User: The target is the DUF6894 domain-containing protein from Microvirga.
Target sequence: MPRYFFDTYDGERFFPDEEGQELEDTEAAKREAERALSDMARDGLPDGDQRSFIVSVRAEAGQVVLRAALSLVVEYPSRAQD
Starting nanobody sequence: DVQLVESGGGLVQPGGSLRLSCAASGRTFSLAATGWFRQAPGKEREFVVAISKSGRTYDAVSLEGRFTISRDNAKNTVYLQINSLRPEDTAVYYCASKKSSIIVSPNIWGRADYWGQGTLVTVSS

Structure prediction before any mutation:
Amino acid sequence: MPRYFFDTYDGERFFPDEEGQELEDTEAAKREAERALSDMARDGLPDGDQRSFIVSVRAEAGQVVLRAALSLVVEYPSRAQD
Amino acid sequence: DVQLVESGGGLVQPGGSLRLSCAASGRTFSLAATGWFRQAPGKEREFVVAISKSGRTYDAVSLEGRFTISRDNAKNTVYLQINSLRPEDTAVYYCASKKSSIIVSPNIWGRADYWGQGTLVTVSS
């Protein structure tokens, strides 16, 4: 089975995946990336109004085959009264 | 499925040492990482250390190297060695594991797939 590497960005730091996982195909890798984004958001959301999480999925040859992001943006339209 | 059972907790004196064990059973071949968390009374659960399938270790920056993780693959057991125990180390220590190889950061370990029931460590003041 192909091996995929999941490099992550948690809004402050970048963490390369040096181990990787064997997964059946890119759809399986996409599902793993989405789960990782959900986990980062659950554990790492700040009390602030903006945060972004990114997962880059690399194939064994080194090319990025997909990139997924999850962003939080909070807006206060009535407070902004500009 | 996977079961995790912690052992080795108890009452210890300040300055002492303790070794906790996390025995894994069931379909452990699917696990990519195992780690230790702790929860002191009235506080949120916090990450302590983890070890990946390849043996790379990750620890919380604030712990001053007093916590060492190791693994015995033949026994499917992960150990936490705690040295120079302090009263603030009093907590329930949990073993956790996950199927994903993704270890985002020491402070954002992600969702663990399996948790033990915990073992209490009490350091007398």
Structures and binding effects here are all computed; plausible as they may be, none has been measured. Counting straight along the nanobody chain, take S100G, S105N and I108F together, all in the third binding loop (CDR3). None of the three old residues has a reliably modelled contact. Could you say whether this is a favourable change for binding the target?

Reply: Unfavourable, by prediction. The starting design stays the current lead. The new residues have no dependable placement either, so the contacts can't explain the drop or say which of the three causes it.

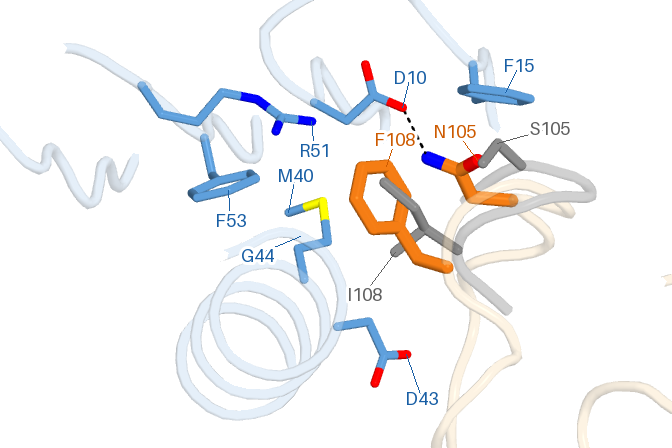
S105N and I108F, with old side chains in gray, new ones in orange and target residues D10, F15, M40, D43, G44, R51 and F53 in blue. Throughout, dashed lines are the polar contacts of just the one model drawn; the text follows the consensus of the predictions, so the two can differ.

User: Now S100->W alone, on that same lead. The serine's surroundings are still unsettled in the model. What would you expect it to do to the strength of binding, if anything?

Reply: Probably weaken it, according to the prediction, so the lead is unchanged. Tryptophan swaps a small polar side chain for a very large aromatic one. With no trustworthy pose before or after, any reason would be guesswork.

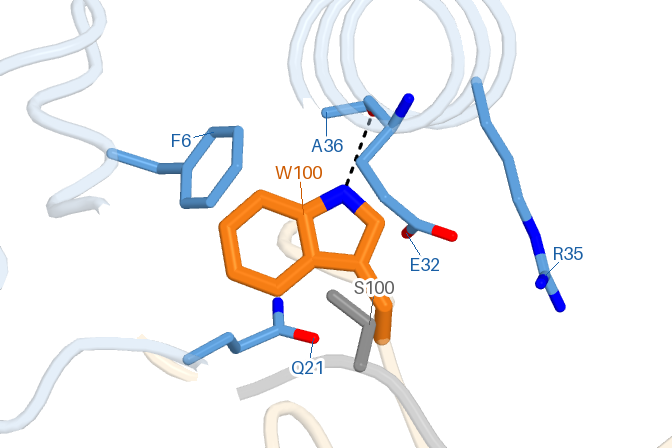
S100W, with target residues F6, Q21, E32, R35 and A36.

User: Next, I108->S, further along CDR3. The isoleucine has no reliable contact to lose. Is this a neutral change as far as binding goes?

Reply: Yes, it is predicted to be neutral, and the lead stays as it was. A greasy side chain becomes a small polar one at no visible cost, which hints that I108 isn't doing much here. The pose is too uncertain to say more.

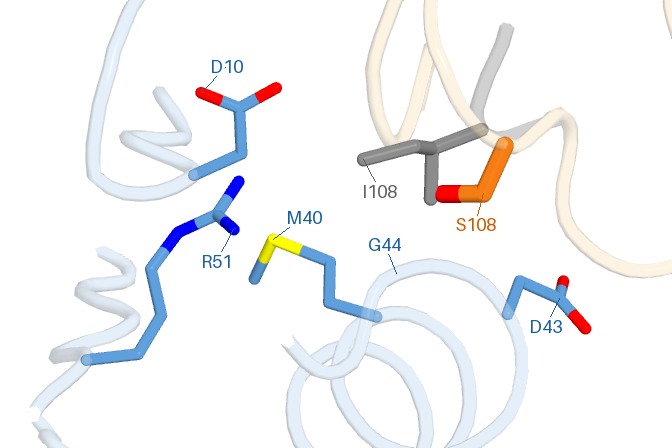
I108S, with target residues D10, M40, D43, G44 and R51.

User: Two changes together: K53->R in the second loop (CDR2) and I108->T in CDR3. Neither old residue has a confident contact. True or false: relative to the current lead, the pair would favor binding to the target.

Reply: True, as a prediction, and both are carried forward. The new contacts are modest: T108 grazes the target's D43, while R53 sits near the target's R3, a pairing of like charges that shouldn't help. The contacts don't account for the gain, and the two changes can't be separated.

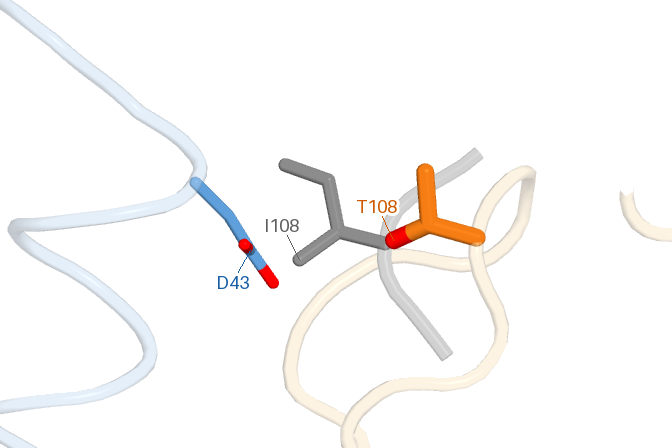
I108T near target residue D43, with the old binder laid onto the new pose.

User: From that new lead, three at once: Y58->W in CDR2, with P106->A and G110->K in CDR3. Y58 makes no steady contact, P106 packs against the target's R13 and F15, and G110 only grazes D43. What's the binding outcome?

Reply: A large predicted improvement, and the trio becomes the current lead. The binder shifts on the target. W58 now lies against D10, R13 and F15, R56 reaches F15 and P16, and the backbones of A106 and D59 hydrogen-bond to D43 and R13. K110 finds no steady partner. A broad aromatic ring plausibly suits the F15 area, but the credit belongs to the three together.

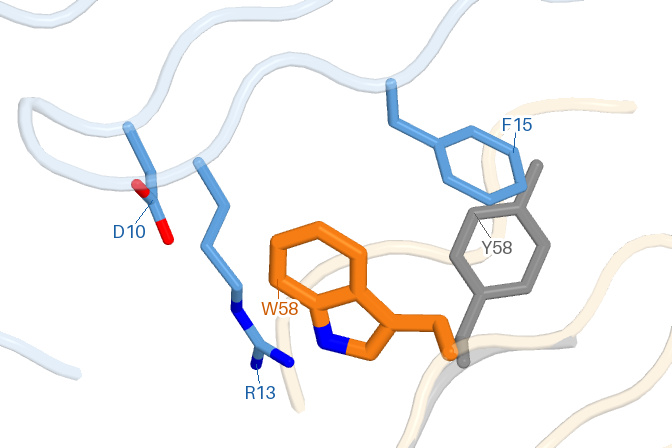
Y58W with target residues D10, R13 and F15, with the old binder laid onto the new pose.

User: S54->D, in CDR2. The serine hydrogen-bonds to the target's E19 through both its backbone and its side chain. Comment on whether the change favours or disfavours binding to the target.

Reply: It strongly disfavours binding in the prediction, so S54 stays. D54 has no steady contact, and neighbours let go too: S52 leaves E19, R56 loses its salt bridge with E18, and W58 comes off F15. The likely reason is charge, since an acidic side chain is being placed beside two acidic target residues.

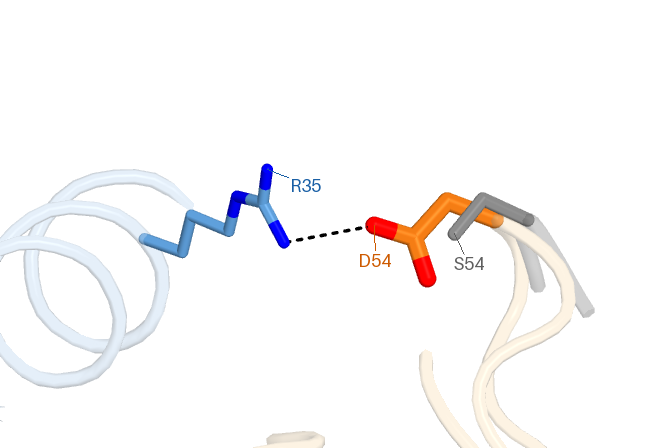
S54D with target residue R35, with the old binder laid onto the new pose.

User: S105->A, in CDR3. In the current lead, S105 packs against the target's M40 and D43 and hydrogen-bonds to D43. Could you say whether alanine is favourable here?

Reply: No, it is predicted to be clearly unfavourable, by a wide margin, and the lead keeps its serine. A105 has only light contact with D10 and F15. R56 also loses F15, and W58 loses D10 and R13. Alanine can't make the serine's side-chain hydrogen bond, but the contacts alone don't show whether that is what matters.

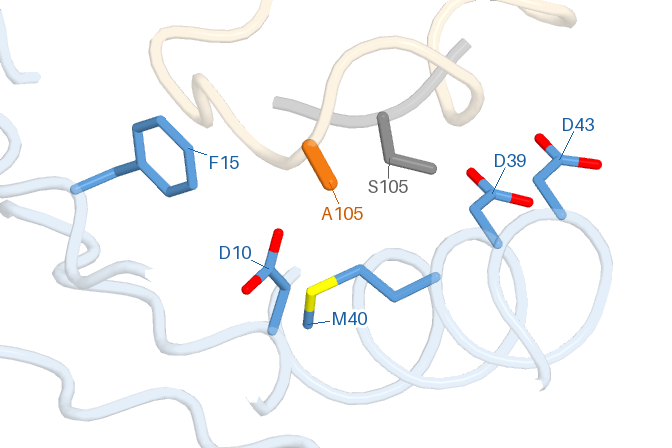
S105A, with target residues D10, F15, D39, M40 and D43.

User: Back to S54, still hydrogen-bonded to E19, but now S54->K. What would you expect that to do to the strength of binding?

Reply: Probably weaken it, by prediction, though less severely than aspartate did. The lead is unchanged. K54 keeps a backbone hydrogen bond to E19, packs on that residue, and adds a side-chain hydrogen bond to the backbone of E18. On charge and contacts it looks well suited, so the contacts don't explain the loss. Perhaps the longer side chain is simply too big for the spot.

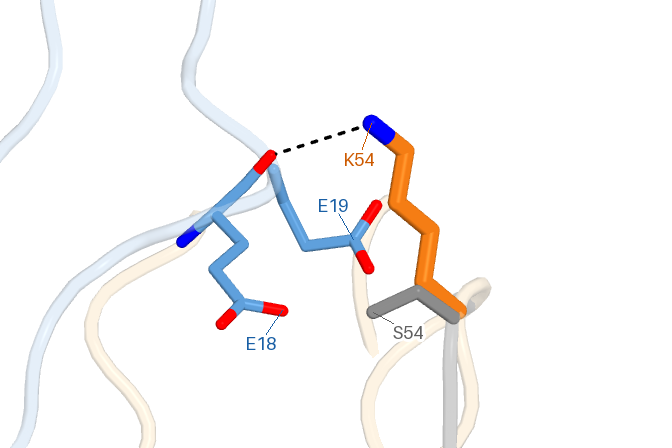
S54K, with target residues E18 and E19.

User: S100->T, at the start of the CDR3 contacts, where the serine hydrogen-bonds to the target's Q21. Is it a neutral change as far as binding goes?

Reply: No, it is predicted to be strongly detrimental, and S100 stays. T100 rests against Q21 without the hydrogen bond, I102 loses E32, and R56 loses P16. R53 is again close to the like-charged R3. Threonine keeps the hydroxyl but is bulkier, so size may be the problem.

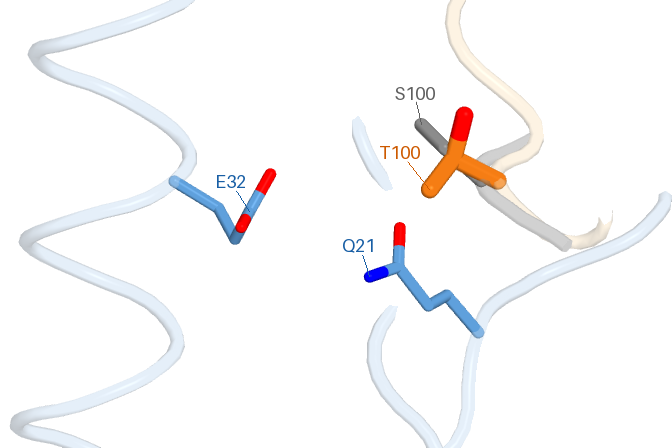
S100T, with target residues Q21 and E32.

User: S105 again, with its packing on M40 and D43 and its hydrogen bond to D43, but this time S105->G. True or false: relative to the current lead, this would favor binding to the target.

Reply: True, as predicted, and G105 enters the lead. Yet glycine only skims D43, and V104 loses its contact with T8. The serine's hydrogen bond therefore can't be what decides this position, as alanine and glycine both give it up and fare oppositely. Glycine's extra backbone freedom may help, but the contacts don't show it.

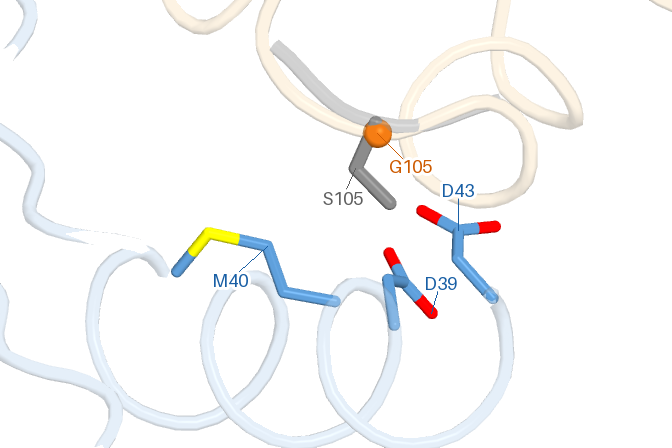
S105G, with target residues D39, M40 and D43.

User: From the glycine-bearing lead, three together: T57->V, W58->F and S100->N. T57 touches F15 lightly, W58 packs on R13 and F15, and S100 hydrogen-bonds to Q21 and E32. What's the binding outcome?

Reply: A large predicted reduction, so none is kept. The pose moves, V57 and F58 have no steady contact, and N100 only skims Q21 and E32. S52 also leaves E19, and R56 leaves F15 and P16. Phenylalanine is aromatic but smaller than tryptophan, which may matter, though nothing here isolates one change from the others.

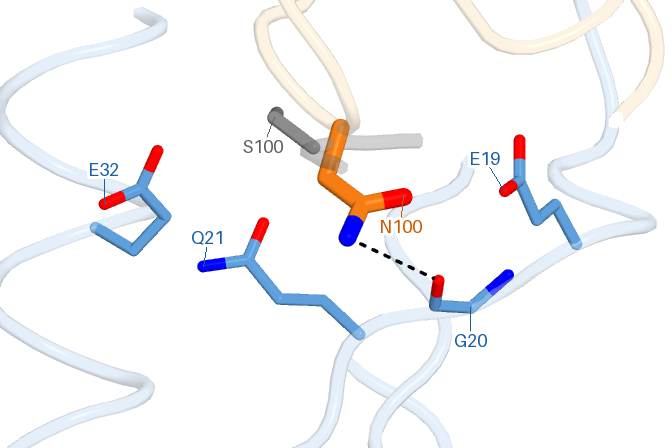
S100N, with target residues E19, G20, Q21 and E32.

User: T57->F with I102->N. T57 lightly touches F15, while I102 packs on the target's F6, E32 and A36. Comment on whether the pair favours or disfavours binding to the target.

Reply: It strongly disfavours binding, by prediction, and the lead stands. F57 gains nothing over threonine, and N102 keeps only a faint touch on A36. R53 moves onto E19, but S52 leaves it, S100 loses Q21 and S101 loses G20. A polar asparagine probably suits the greasy surroundings of F6 and A36 poorly, though the pair was not split.

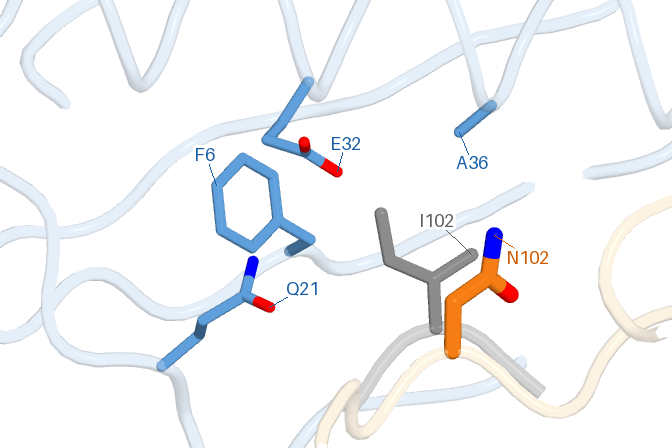
I102N, with target residues F6, Q21, E32 and A36.

User: S52->T in CDR2, where the serine packs on the target's E19. Could you say whether this is a favourable change?

Reply: Yes, it is predicted to be favourable, and T52 joins the current lead. It packs on F15 as well as E19 and hydrogen-bonds to E19, while V104 gains T8 and D10. Threonine's additional methyl group offers a little more surface for F15 while keeping a hydroxyl, a plausible reason for the gain.

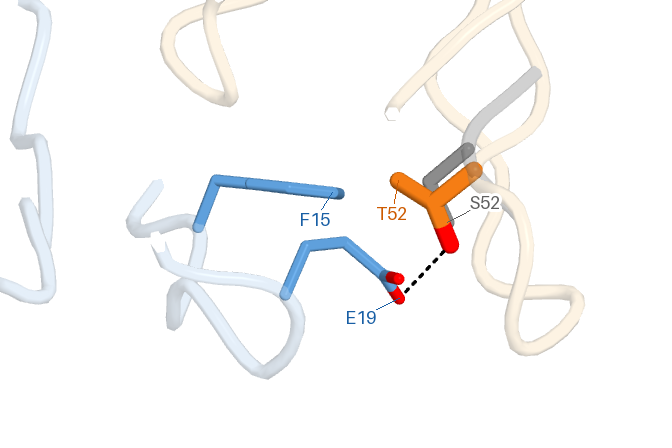
S52T, with target residues F15 and E19.

User: On the T52 lead, R53->L and A106->I together. R53 forms a salt bridge with E19, and A106 hydrogen-bonds to D43 through its backbone. What would you expect the pair to do to the strength of binding?

Reply: Probably weaken it, the prediction says, so both old residues stay. L53 has only slight contact with E19, and I106 keeps the backbone hydrogen bond, but N107 no longer packs on D43. Leucine has no charge to pair with E19, which may be part of the cost; the share due to I106 is unknown.

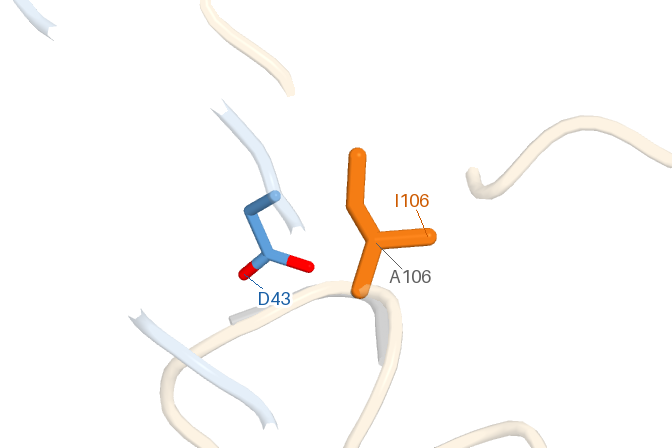
A106I, with target residue D43.

User: S100->P, replacing the serine that hydrogen-bonds to Q21. Is it a neutral change as far as binding goes?

Reply: No, it is predicted to be heavily detrimental, and the lead is unchanged. P100 no longer has a reliably modelled position. Proline is rigid and may force the loop out of shape, though an uncertain pose can't confirm that.

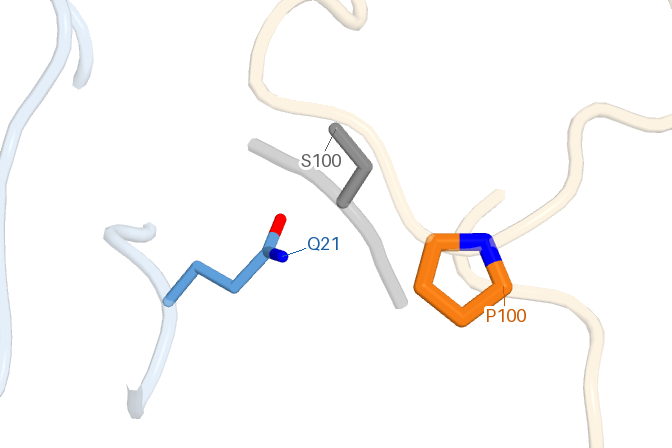
S100P, with target residue Q21.

User: Three together: R53->A, S101->W and R111->N. R53 pairs with E19, S101 hydrogen-bonds to D17 and Q21 and packs on G20, and R111 packs on the like-charged R35. True or false: relative to the current lead, this would favor binding to the target.

Reply: False; it is predicted to disfavor binding, and by a lot, so all three are dropped. The binder adopts a different pose. W101 spreads over A36, D39, M40 and D43, N111 hydrogen-bonds to E19, and A53 is left with a faint touch on D43. The new contacts evidently don't make up for the old arrangement, but no single change can be blamed.

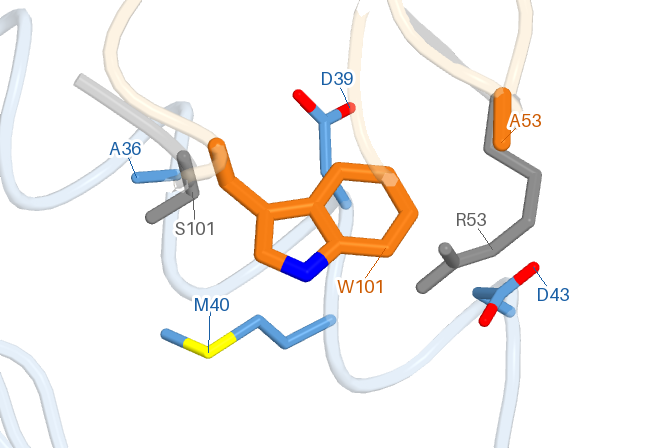
S101W and R53A with target residues A36, D39, M40 and D43, with the old binder laid onto the new pose.

User: S100->G by itself, on the same lead, with the serine still hydrogen-bonded to Q21. What's the binding outcome?

Reply: No meaningful shift is predicted, and the lead keeps S100. G100 only just meets Q21, so the lost hydrogen bond seems to be worth little. That fits the idea that bulk, more than a missing hydrogen bond, is what this position resists.

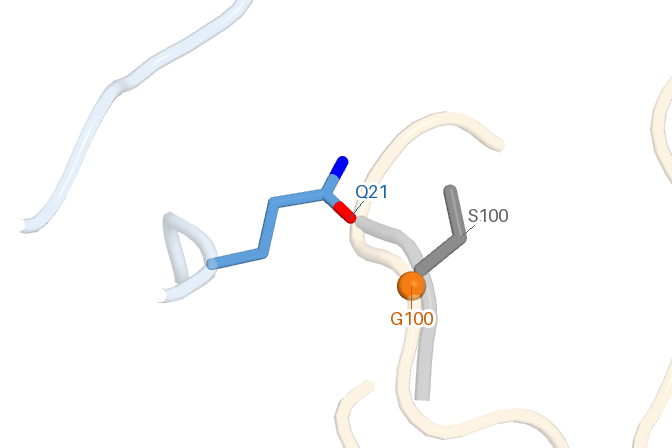
S100G, with target residue Q21.

User: R56->S and S101->G together. R56 packs on F15, P16 and E18 and forms a salt bridge with E18; S101 hydrogen-bonds to D17 and Q21 and packs on G20. Comment on whether the pair favours or disfavours binding to the target.

Reply: It strongly disfavours binding in the prediction, so the lead holds. S56 keeps only F15, and G101 has just loose contact with F15, D17, E19 and G20. W58 also loses D10, S100 loses Q21, and V104 loses T8. Losing a positive charge beside E18 is a likely contributor, but the two changes are not separated.

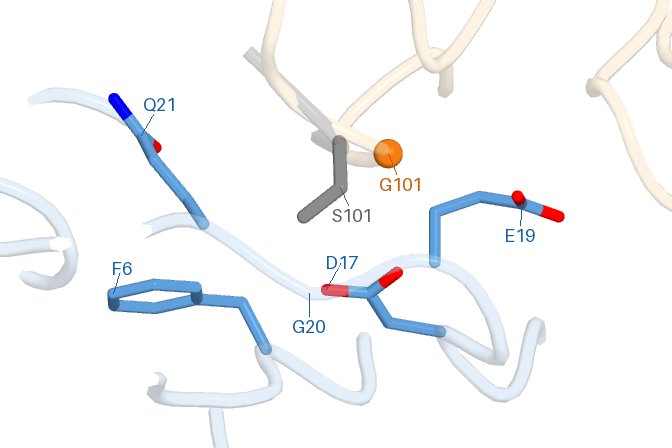
S101G, with target residues F6, D17, E19, G20 and Q21.

User: Which design is the overall best, and what does this target want from a binder?

Reply: The best is the lead that gained S52T, and it is predicted to bind far better than the start. It carries S52T, K53R, Y58W, S105G, P106A, I108T and G110K.
Final nanobody sequence: DVQLVESGGGLVQPGGSLRLSCAASGRTFSLAATGWFRQAPGKEREFVVAITRSGRTWDAVSLEGRFTISRDNAKNTVYLQINSLRPEDTAVYYCASKKSSIIVGANTWKRADYWGQGTLVTVSS

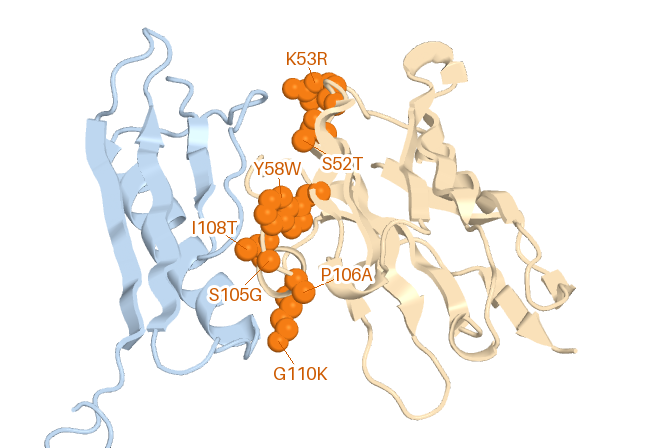
The whole final complex, with the target in pale blue, the binder in pale orange and the side chains that differ from the start as orange spheres.

For CDR2, the predictions favor small hydroxyl side chains at 52 and 54, where T52 and S54 meet E18, E19 and F15. Position 54 tolerates neither aspartate nor lysine, so opposite charge alone is no remedy. Arginine at 53 and 56 suits the acidic E19 and E18, and a large aromatic at 58 suits D10, R13 and F15, though these three were only ever changed alongside other residues.

For CDR3, they favor something small at 100: serine and glycine come out level, while threonine, proline and tryptophan all lose. S101, with its hydrogen bonds to D17 and Q21, and greasy I102, against F6 and A36, look worth keeping, again on evidence from combined changes. Glycine is preferred at 105 over serine, and serine over alanine, for reasons the contacts leave open. Beyond it, A106 and N107 hold D43.

What to avoid, then, is acid beside E18 and E19, bulk at 100 and, more tentatively, a polar residue at 102.